Side-chain substitutions in a nanobody against a Bacteroidales protein

The nanobody covers a surface made of exposed beta strands, neighboring loops and part of a helix, where aromatic and aliphatic side chains lie among acidic ones. This surface belongs to the target, a dinitrogenase iron-molybdenum cofactor biosynthesis domain-containing protein from Bacteroidales. All structures and binding effects here are computed, not measured, and may be mistaken.

Target sequence: MYRIAIASSNGENVDLHFAQAASFLIYEITKDGVDFIDDRPVVLPEKEHVHNEENMDAVIELLNDCVAVFVLKIGMRSSRQLYARGLKSFEVSYPLHHIFRTLVDNLQRGKIKVL

Starting nanobody: QVQLVESGGGLVQAGGSLRLSCAVSGRIFRLSSIGWFRQAPGKEREFVAGIIWPFNKTYVADSAKGRFTISRDNAKNSVYLQMDSLKPEDTALYYCAASRRVTDDDGVKIENYDYWGQGTQVTVSS

Here is the predicted structure of the unmutated complex.
Amino acid sequence: MYRIAIASSNGENVDLHFAQAASFLIYEITKDGVDFIDDRPVVLPEKEHVHNEENMDAVIELLNDCVAVFVLKIGMRSSRQLYARGLKSFEVSYPLHHIFRTLVDNLQRGKIKVL
Amino acid sequence: QVQLVESGGGLVQAGGSLRLSCAVSGRIFRLSSIGWFRQAPGKEREFVAGIIWPFNKTYVADSAKGRFTISRDNAKNSVYLQMDSLKPEDTALYYCAASRRVTDDDGVKIENYDYWGQGTQVTVSS
């Protein structure tokens, strides 16, 4: 099993840019299905106007139990910084249920990789 | 912390109506399935109706089809069970529940529900 983070405003679609996500939805993927774990707000030293690219250390700490983050868009610099810290980023526009189906199927077929 | 609080139960004559409400705290309301279950004395808890993730499709148990309607109000984080044409057999403790499991198959399975309210009593007299 493993955990992923999703940038979603509604819990149905990946619809937020990494820079604009005020929180991340955390899910645990198992061979038996997907469990919702938490909705984790990005806690900023200064209020509300700070983009995630400017708070990369805070985001990495927030997602330290995750192996991947799914966003609508992410800049190449931010993607590389996440990867250097063991967090793969994926740009997708799929509904969450499609992502979950794919990830569970991969685990059931013995694939260790997220995608 | 997730809390579910039921209200709207009571005593009603057969053929009458009640509307149950479930207020759901936190963000789980938007992110999971919400269901109504009931337990009559001496019986197991059973599914009544639910709004099932991911498409918020409504399901109603066969015993309640045509009589009960489930709806949601996203602004109030609330789910409602409108119960019409009530029968003595509908007498039970009614529970609101939320699922942590986000599956696309069957939100009617009680084992997938992790968060429960305390219940509200519905009593239907002859």

Residues are numbered sequentially along each chain, with no antibody numbering scheme. At the start, the binder's CDR1 lies against target L25 and F36, and its CDR2 meets the target helix at L96, H97 and F100. In CDR3, binder R100 and V102 pair backbone to backbone with target F36 and V34. Each round modifies the baseline, the best design so far, and is judged against it.

1. Against the target, L31→G/P54→A makes for a better predicted binder. In CDR1, leucine rests on target L25 and F36, whereas glycine only grazes target Y27 and F36. In CDR2, position 54 trades target H97 for F100. The pose shifts: binder R27 releases target S23 and D39, while binder R30 settles on target L25 and hydrogen-bonds to target S23 and the S8 backbone. Removing the leucine may make room for R30, though the two substitutions cannot be credited separately. Both enter the baseline.

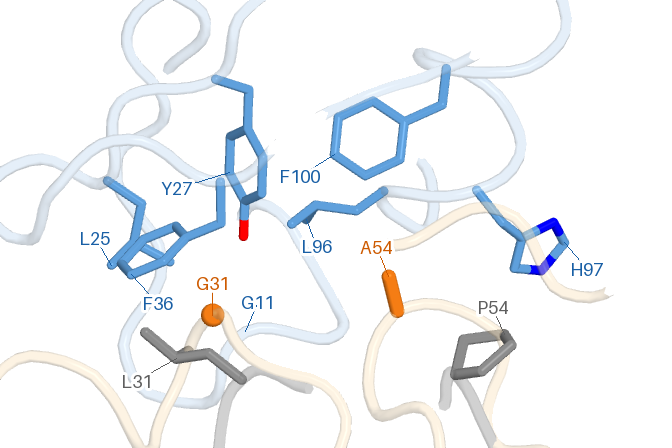
L31→G and P54→A near target L25, F36, H97 and F100, with old side chains in gray, new ones in orange and target residues in blue. The close-ups each come from a single predicted structure, whose polar contacts are dashed; only those that persist from model to model count as bonds in the text.

2. Under I28→L/S32→A, the interface is expected to become stronger. Both CDR1 positions keep their relationship with target F36, position 28 packing against the ring and position 32 just brushing it. The new contacts appear in CDR3, where binder R100 adds hydrogen bonds to the backbone of target F36 and I37. A subtly different fit around the ring might allow this. The pair is carried forward.

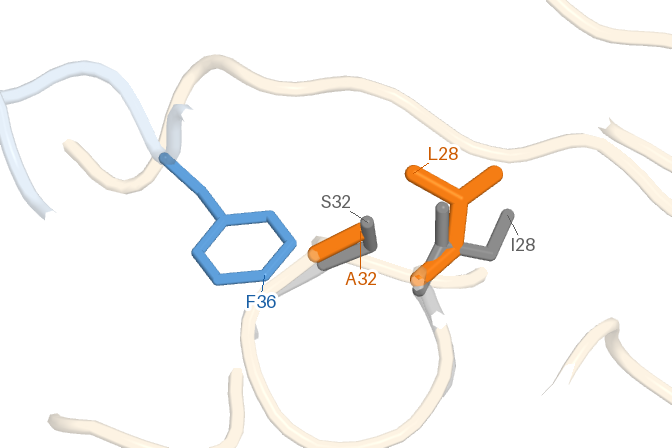
I28→L and S32→A beside target F36.

3. Variant L28→E/V102→L is predicted to be sharply affinity-lowering. In the baseline, binder L28 covers target F36, and binder V102 fits among target Y27, V34 and F100. The variant cannot be placed reliably, so its contacts are unknown. A charge beside the aromatic ring and a longer side chain in a snug site are both plausible liabilities. The baseline stands.

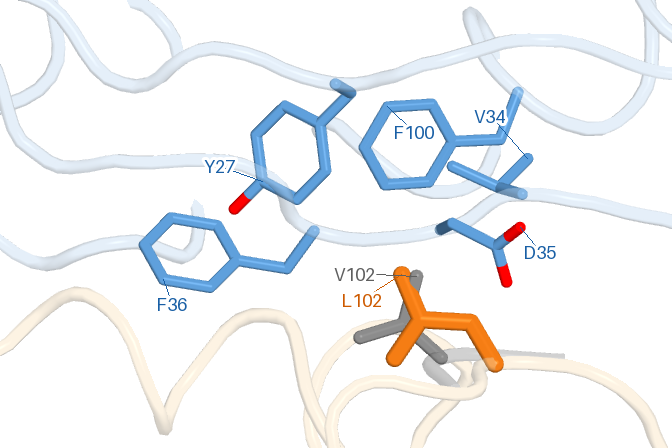
V102→L among target Y27, V34, F36 and F100.

4. G31→I/R101→K makes for a far worse binder in the model. Isoleucine regains packing on target L25 and F36, but binder R30 loses its hold on target S8, S23 and L25. In CDR3, lysine keeps the salt bridge to target D35 without arginine's hydrogen bond to the target D32 backbone. Packing gained at one position may thus cost a neighbor its contacts. Neither substitution is kept.

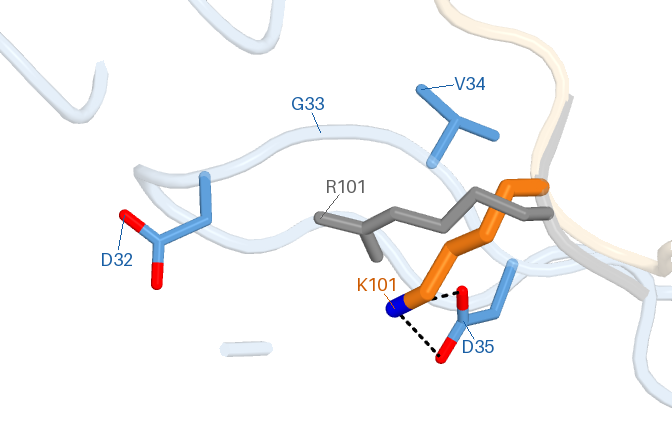
Binder R101→K beside target D32, G33, V34 and D35.

5. With L28→N/R100→V, the modelled interface becomes much weaker. No dependable pose emerges, leaving only the old contacts to reason from. Asparagine offers a polar amide where leucine meets target F36, and valine's side chain cannot donate hydrogen bonds as arginine's can near the backbone of target F36 and I37. Either loss could matter, and the baseline is unchanged.

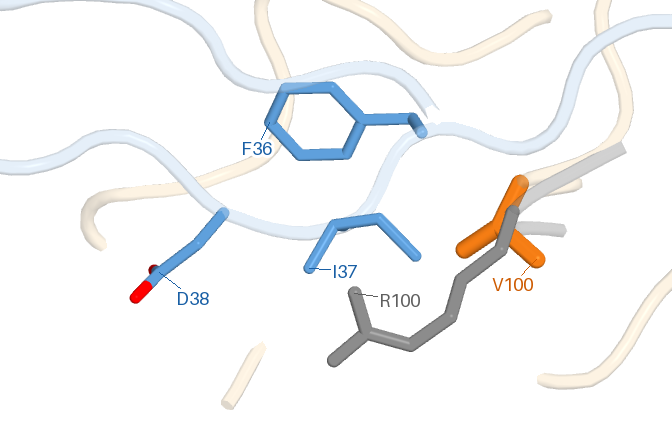
R100→V beside target F36, I37 and D38.

6. The prediction marks R30→G/G31→L as strongly affinity-lowering. Binder R30 hydrogen-bonds to target S8 and S23, lies on target L25 and pairs its charge with target D39, while glycine merely skims target F36. The new leucine does reach that ring, but binder L28 leaves it, and binder A54 loses target G11 and L96. One new hydrophobic contact seems poor compensation, and the pair is dropped.

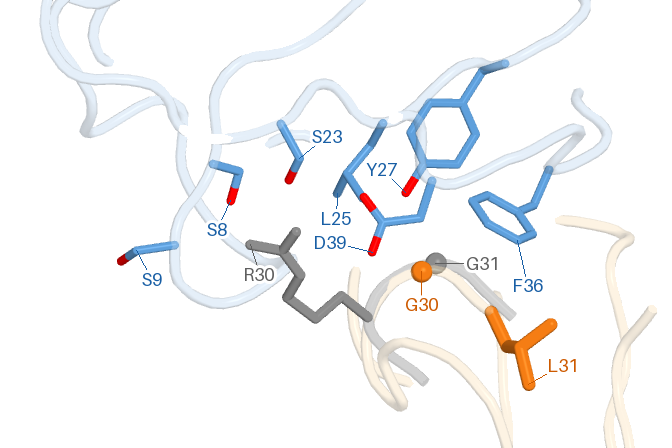
R30→G and G31→L with target S8, S23, L25, F36 and D39.

7. R100→N/V102→I is expected to make a far poorer binder. Both CDR3 residues retain their backbone pairing, but asparagine lacks arginine's additional bonds to target F36 and I37. Isoleucine stays on target V34 and F100 while exchanging target Y27 for F36. Elsewhere, binder D104 gains a salt bridge to target R101, and binder A54 leaves target L96. Backbone pairing alone appears insufficient, and the baseline stays.

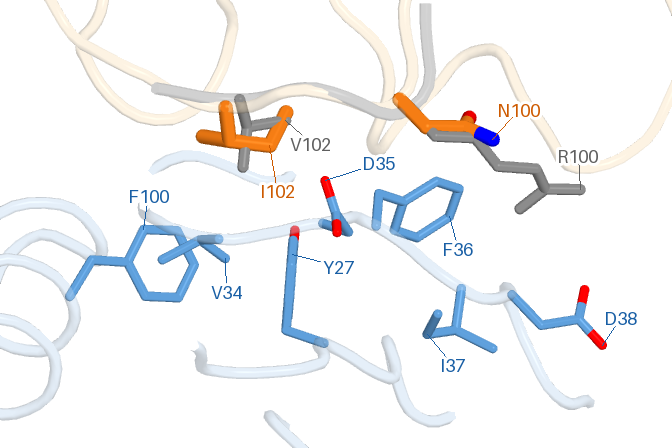
R100→N and V102→I with target Y27, V34, F36, I37 and F100.

8. Under R30→N/R100→Y, the interface is predicted to become much weaker. The nanobody shifts, and the short, neutral asparagine meets target N10 and G11 instead of arginine's site around target S23, L25 and D39. Tyrosine packs against target F36 and keeps the backbone pairing, but gives up the extra hydrogen bonds. The new contacts apparently cannot replace those of the two arginines, and the variant is set aside.

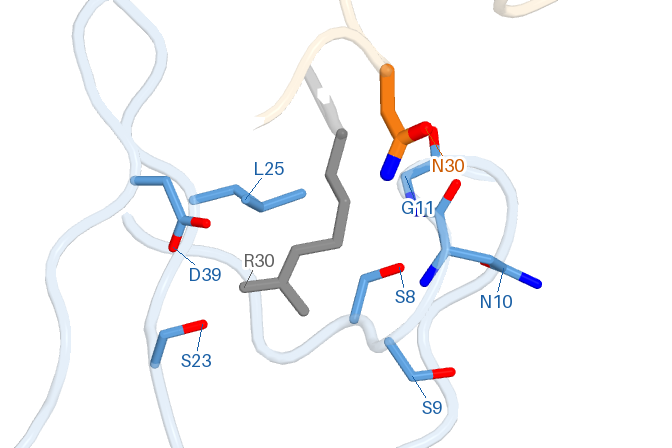
R30→N near target S8, N10, G11, S23, L25 and D39.

9. Variant G31→L/D105→E is computed to be affinity-lowering. Leucine contacts target F36 and binder F55 gains target L96, yet binder R30 again lets go of target S8, S23 and L25. Position 105 in CDR3 has no lasting target contact with either side chain. The resemblance to round 4 suggests that bulk at 31 competes with R30, although an indirect effect from 105 remains possible. The baseline holds.

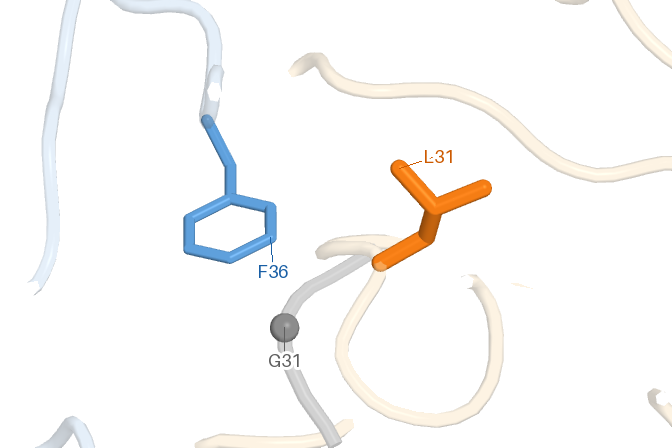
G31→L beside target F36, with the old binder laid onto the new pose.

10. L28→V/F55→Y makes for a worse predicted binder. Valine still meets target F36, and the CDR2 tyrosine still meets target H97, so the local contacts explain little. Farther away, binder R100 exchanges its extra hydrogen bonds to target F36 and I37 for packing on F36, and binder T103 touches target G33. Those lost bonds, the ones gained in round 2, may account for the decline. The pair is discarded.

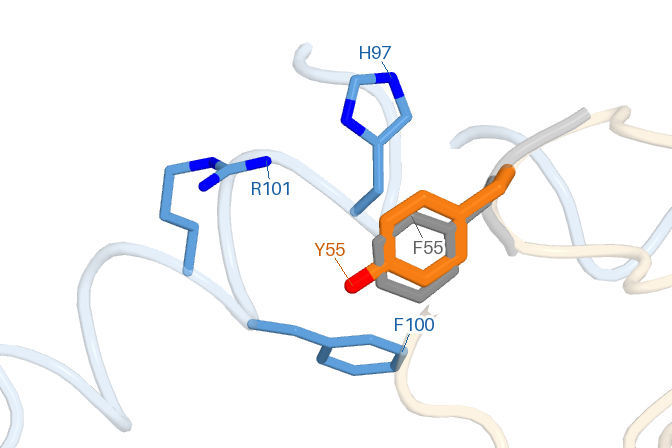
F55→Y beside target H97, F100 and R101.

11. With R27→L/R100→Y, the interface is expected to weaken greatly. In the baseline, R27 of CDR1 forms a salt bridge with target D38, and binder R100 bonds to the adjoining target backbone. The variant has no trustworthy pose. Removing two positive charges that face an acidic strand is a plausible cause, and both arginines stay in the baseline.

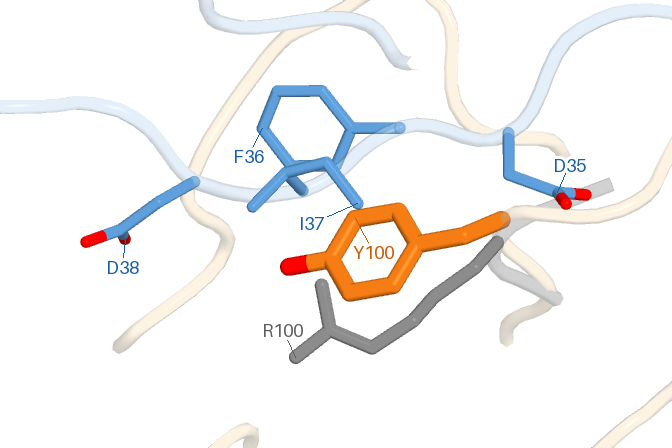
R100→Y near target D35, F36, I37 and D38, with the variant laid onto the earlier design's pose.

12. Variant R30→T/R101→D is modelled as severely affinity-lowering. The original arginines form salt bridges with target D39 and D35, respectively, and the variant's placement is too uncertain to read. Threonine probably lacks the reach for R30's network, while aspartate would bring a negative charge toward another carboxylate. Neither is adopted.

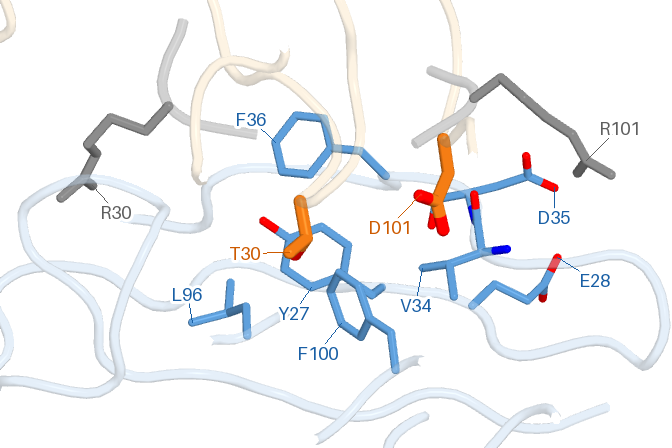
Binder R30→T and R101→D with target Y27, V34, D35 and F36, the variant laid onto the earlier design's pose.

13. Against the target, A32→S/G107→V yields a far worse predicted binder. Serine loses alanine's light touch on target F36, and position 107 in CDR3 has no stable contact before or after. Binder A54 also leaves target F100, and binder R101 loses its bond to the target D32 backbone. These changes hardly explain so large a drop, though valine might disturb a loop shape that needs glycine's flexibility. The baseline is retained.

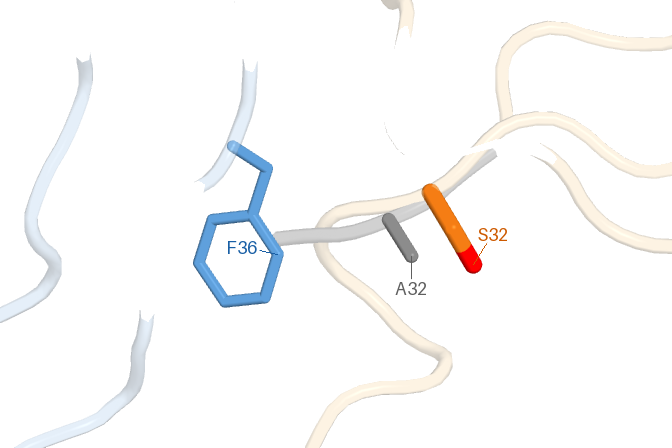
A32→S beside target F36.

14. Under G31→P/F55→Y, the computed interface becomes far weaker. Beforehand, binder G31 lies lightly against target Y27 and F36, and binder F55 rests on target H97. Afterward, no reliable pose is found. Tyrosine still permits a pose in round 10, which casts suspicion on proline's rigid backbone without isolating its effect. The baseline remains as it is.

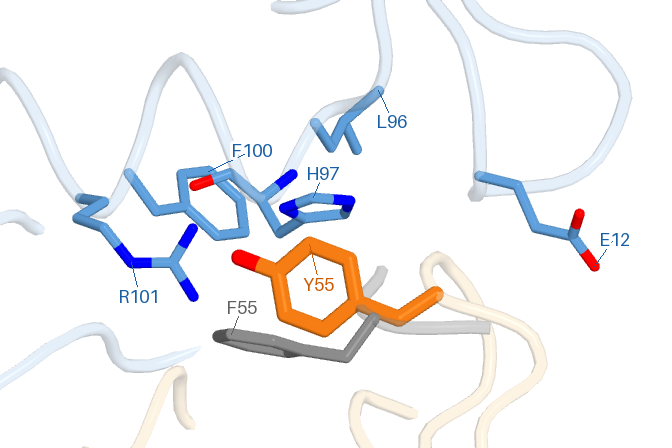
F55→Y near target E12, L96, H97 and F100, with the variant laid onto the earlier design's pose.

15. Variant S33→P/W53→A is predicted to be affinity-enhancing. Binder W53, which starts out against the helix, only brushes target N10, G11 and E12 in the baseline, and alanine does the same. Position 33 in CDR1 makes no persistent contact either way, and binder N56 and R72 lose packing on target E12. The contacts do not explain the gain. Proline may steady the loop, or shedding an underused tryptophan may ease the fit. Both substitutions are kept.

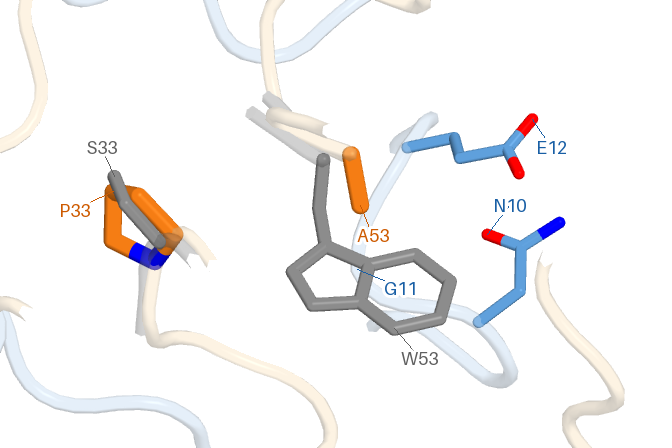
S33→P and W53→A with target N10, G11 and E12.

The best design combines rounds 1, 2 and 15 as I28→L/L31→G/S32→A/S33→P/W53→A/P54→A. It is predicted to bind far better than the start, with a confidently modelled interface.

Final nanobody: QVQLVESGGGLVQAGGSLRLSCAVSGRLFRGAPIGWFRQAPGKEREFVAGIIAAFNKTYVADSAKGRFTISRDNAKNSVYLQMDSLKPEDTALYYCAASRRVTDDDGVKIENYDYWGQGTQVTVSS

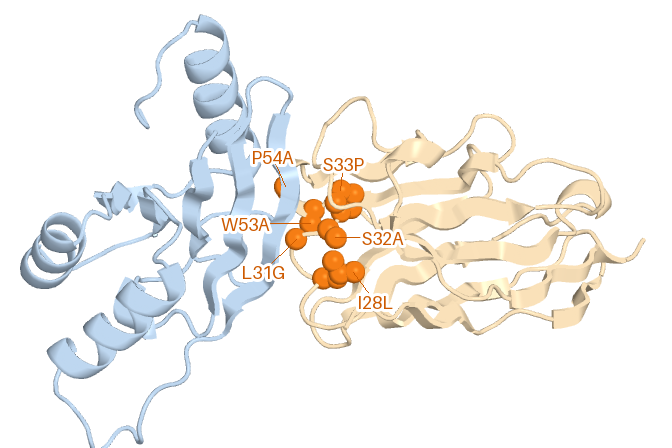
The final complex, with the target in pale blue, the binder in pale orange and side chains that differ from the start as orange spheres.

The predictions favor arginines at binder positions 27, 30 and 101, facing target D38, D39 and D35, and another at 100 to bond with the target backbone at F36 and I37. They also favor well-fitted hydrophobic side chains: binder L28 and A32 on target F36, binder V102 on target V34 and F100, and binder A54 and F55 on target L96 and H97. Framework residues R72 and N74 add polar contacts with the target loop from S9 to E12.

On the binder, the preferred combination includes glycine at 31 and 107, proline at 33 and a small side chain at 53. The predictions discourage bulk or proline at 31, polar groups at 28, larger residues at 102 and replacement of the CDR1 and CDR3 interface arginines. Because every substitution is tested with a partner, each single-position preference remains an inference.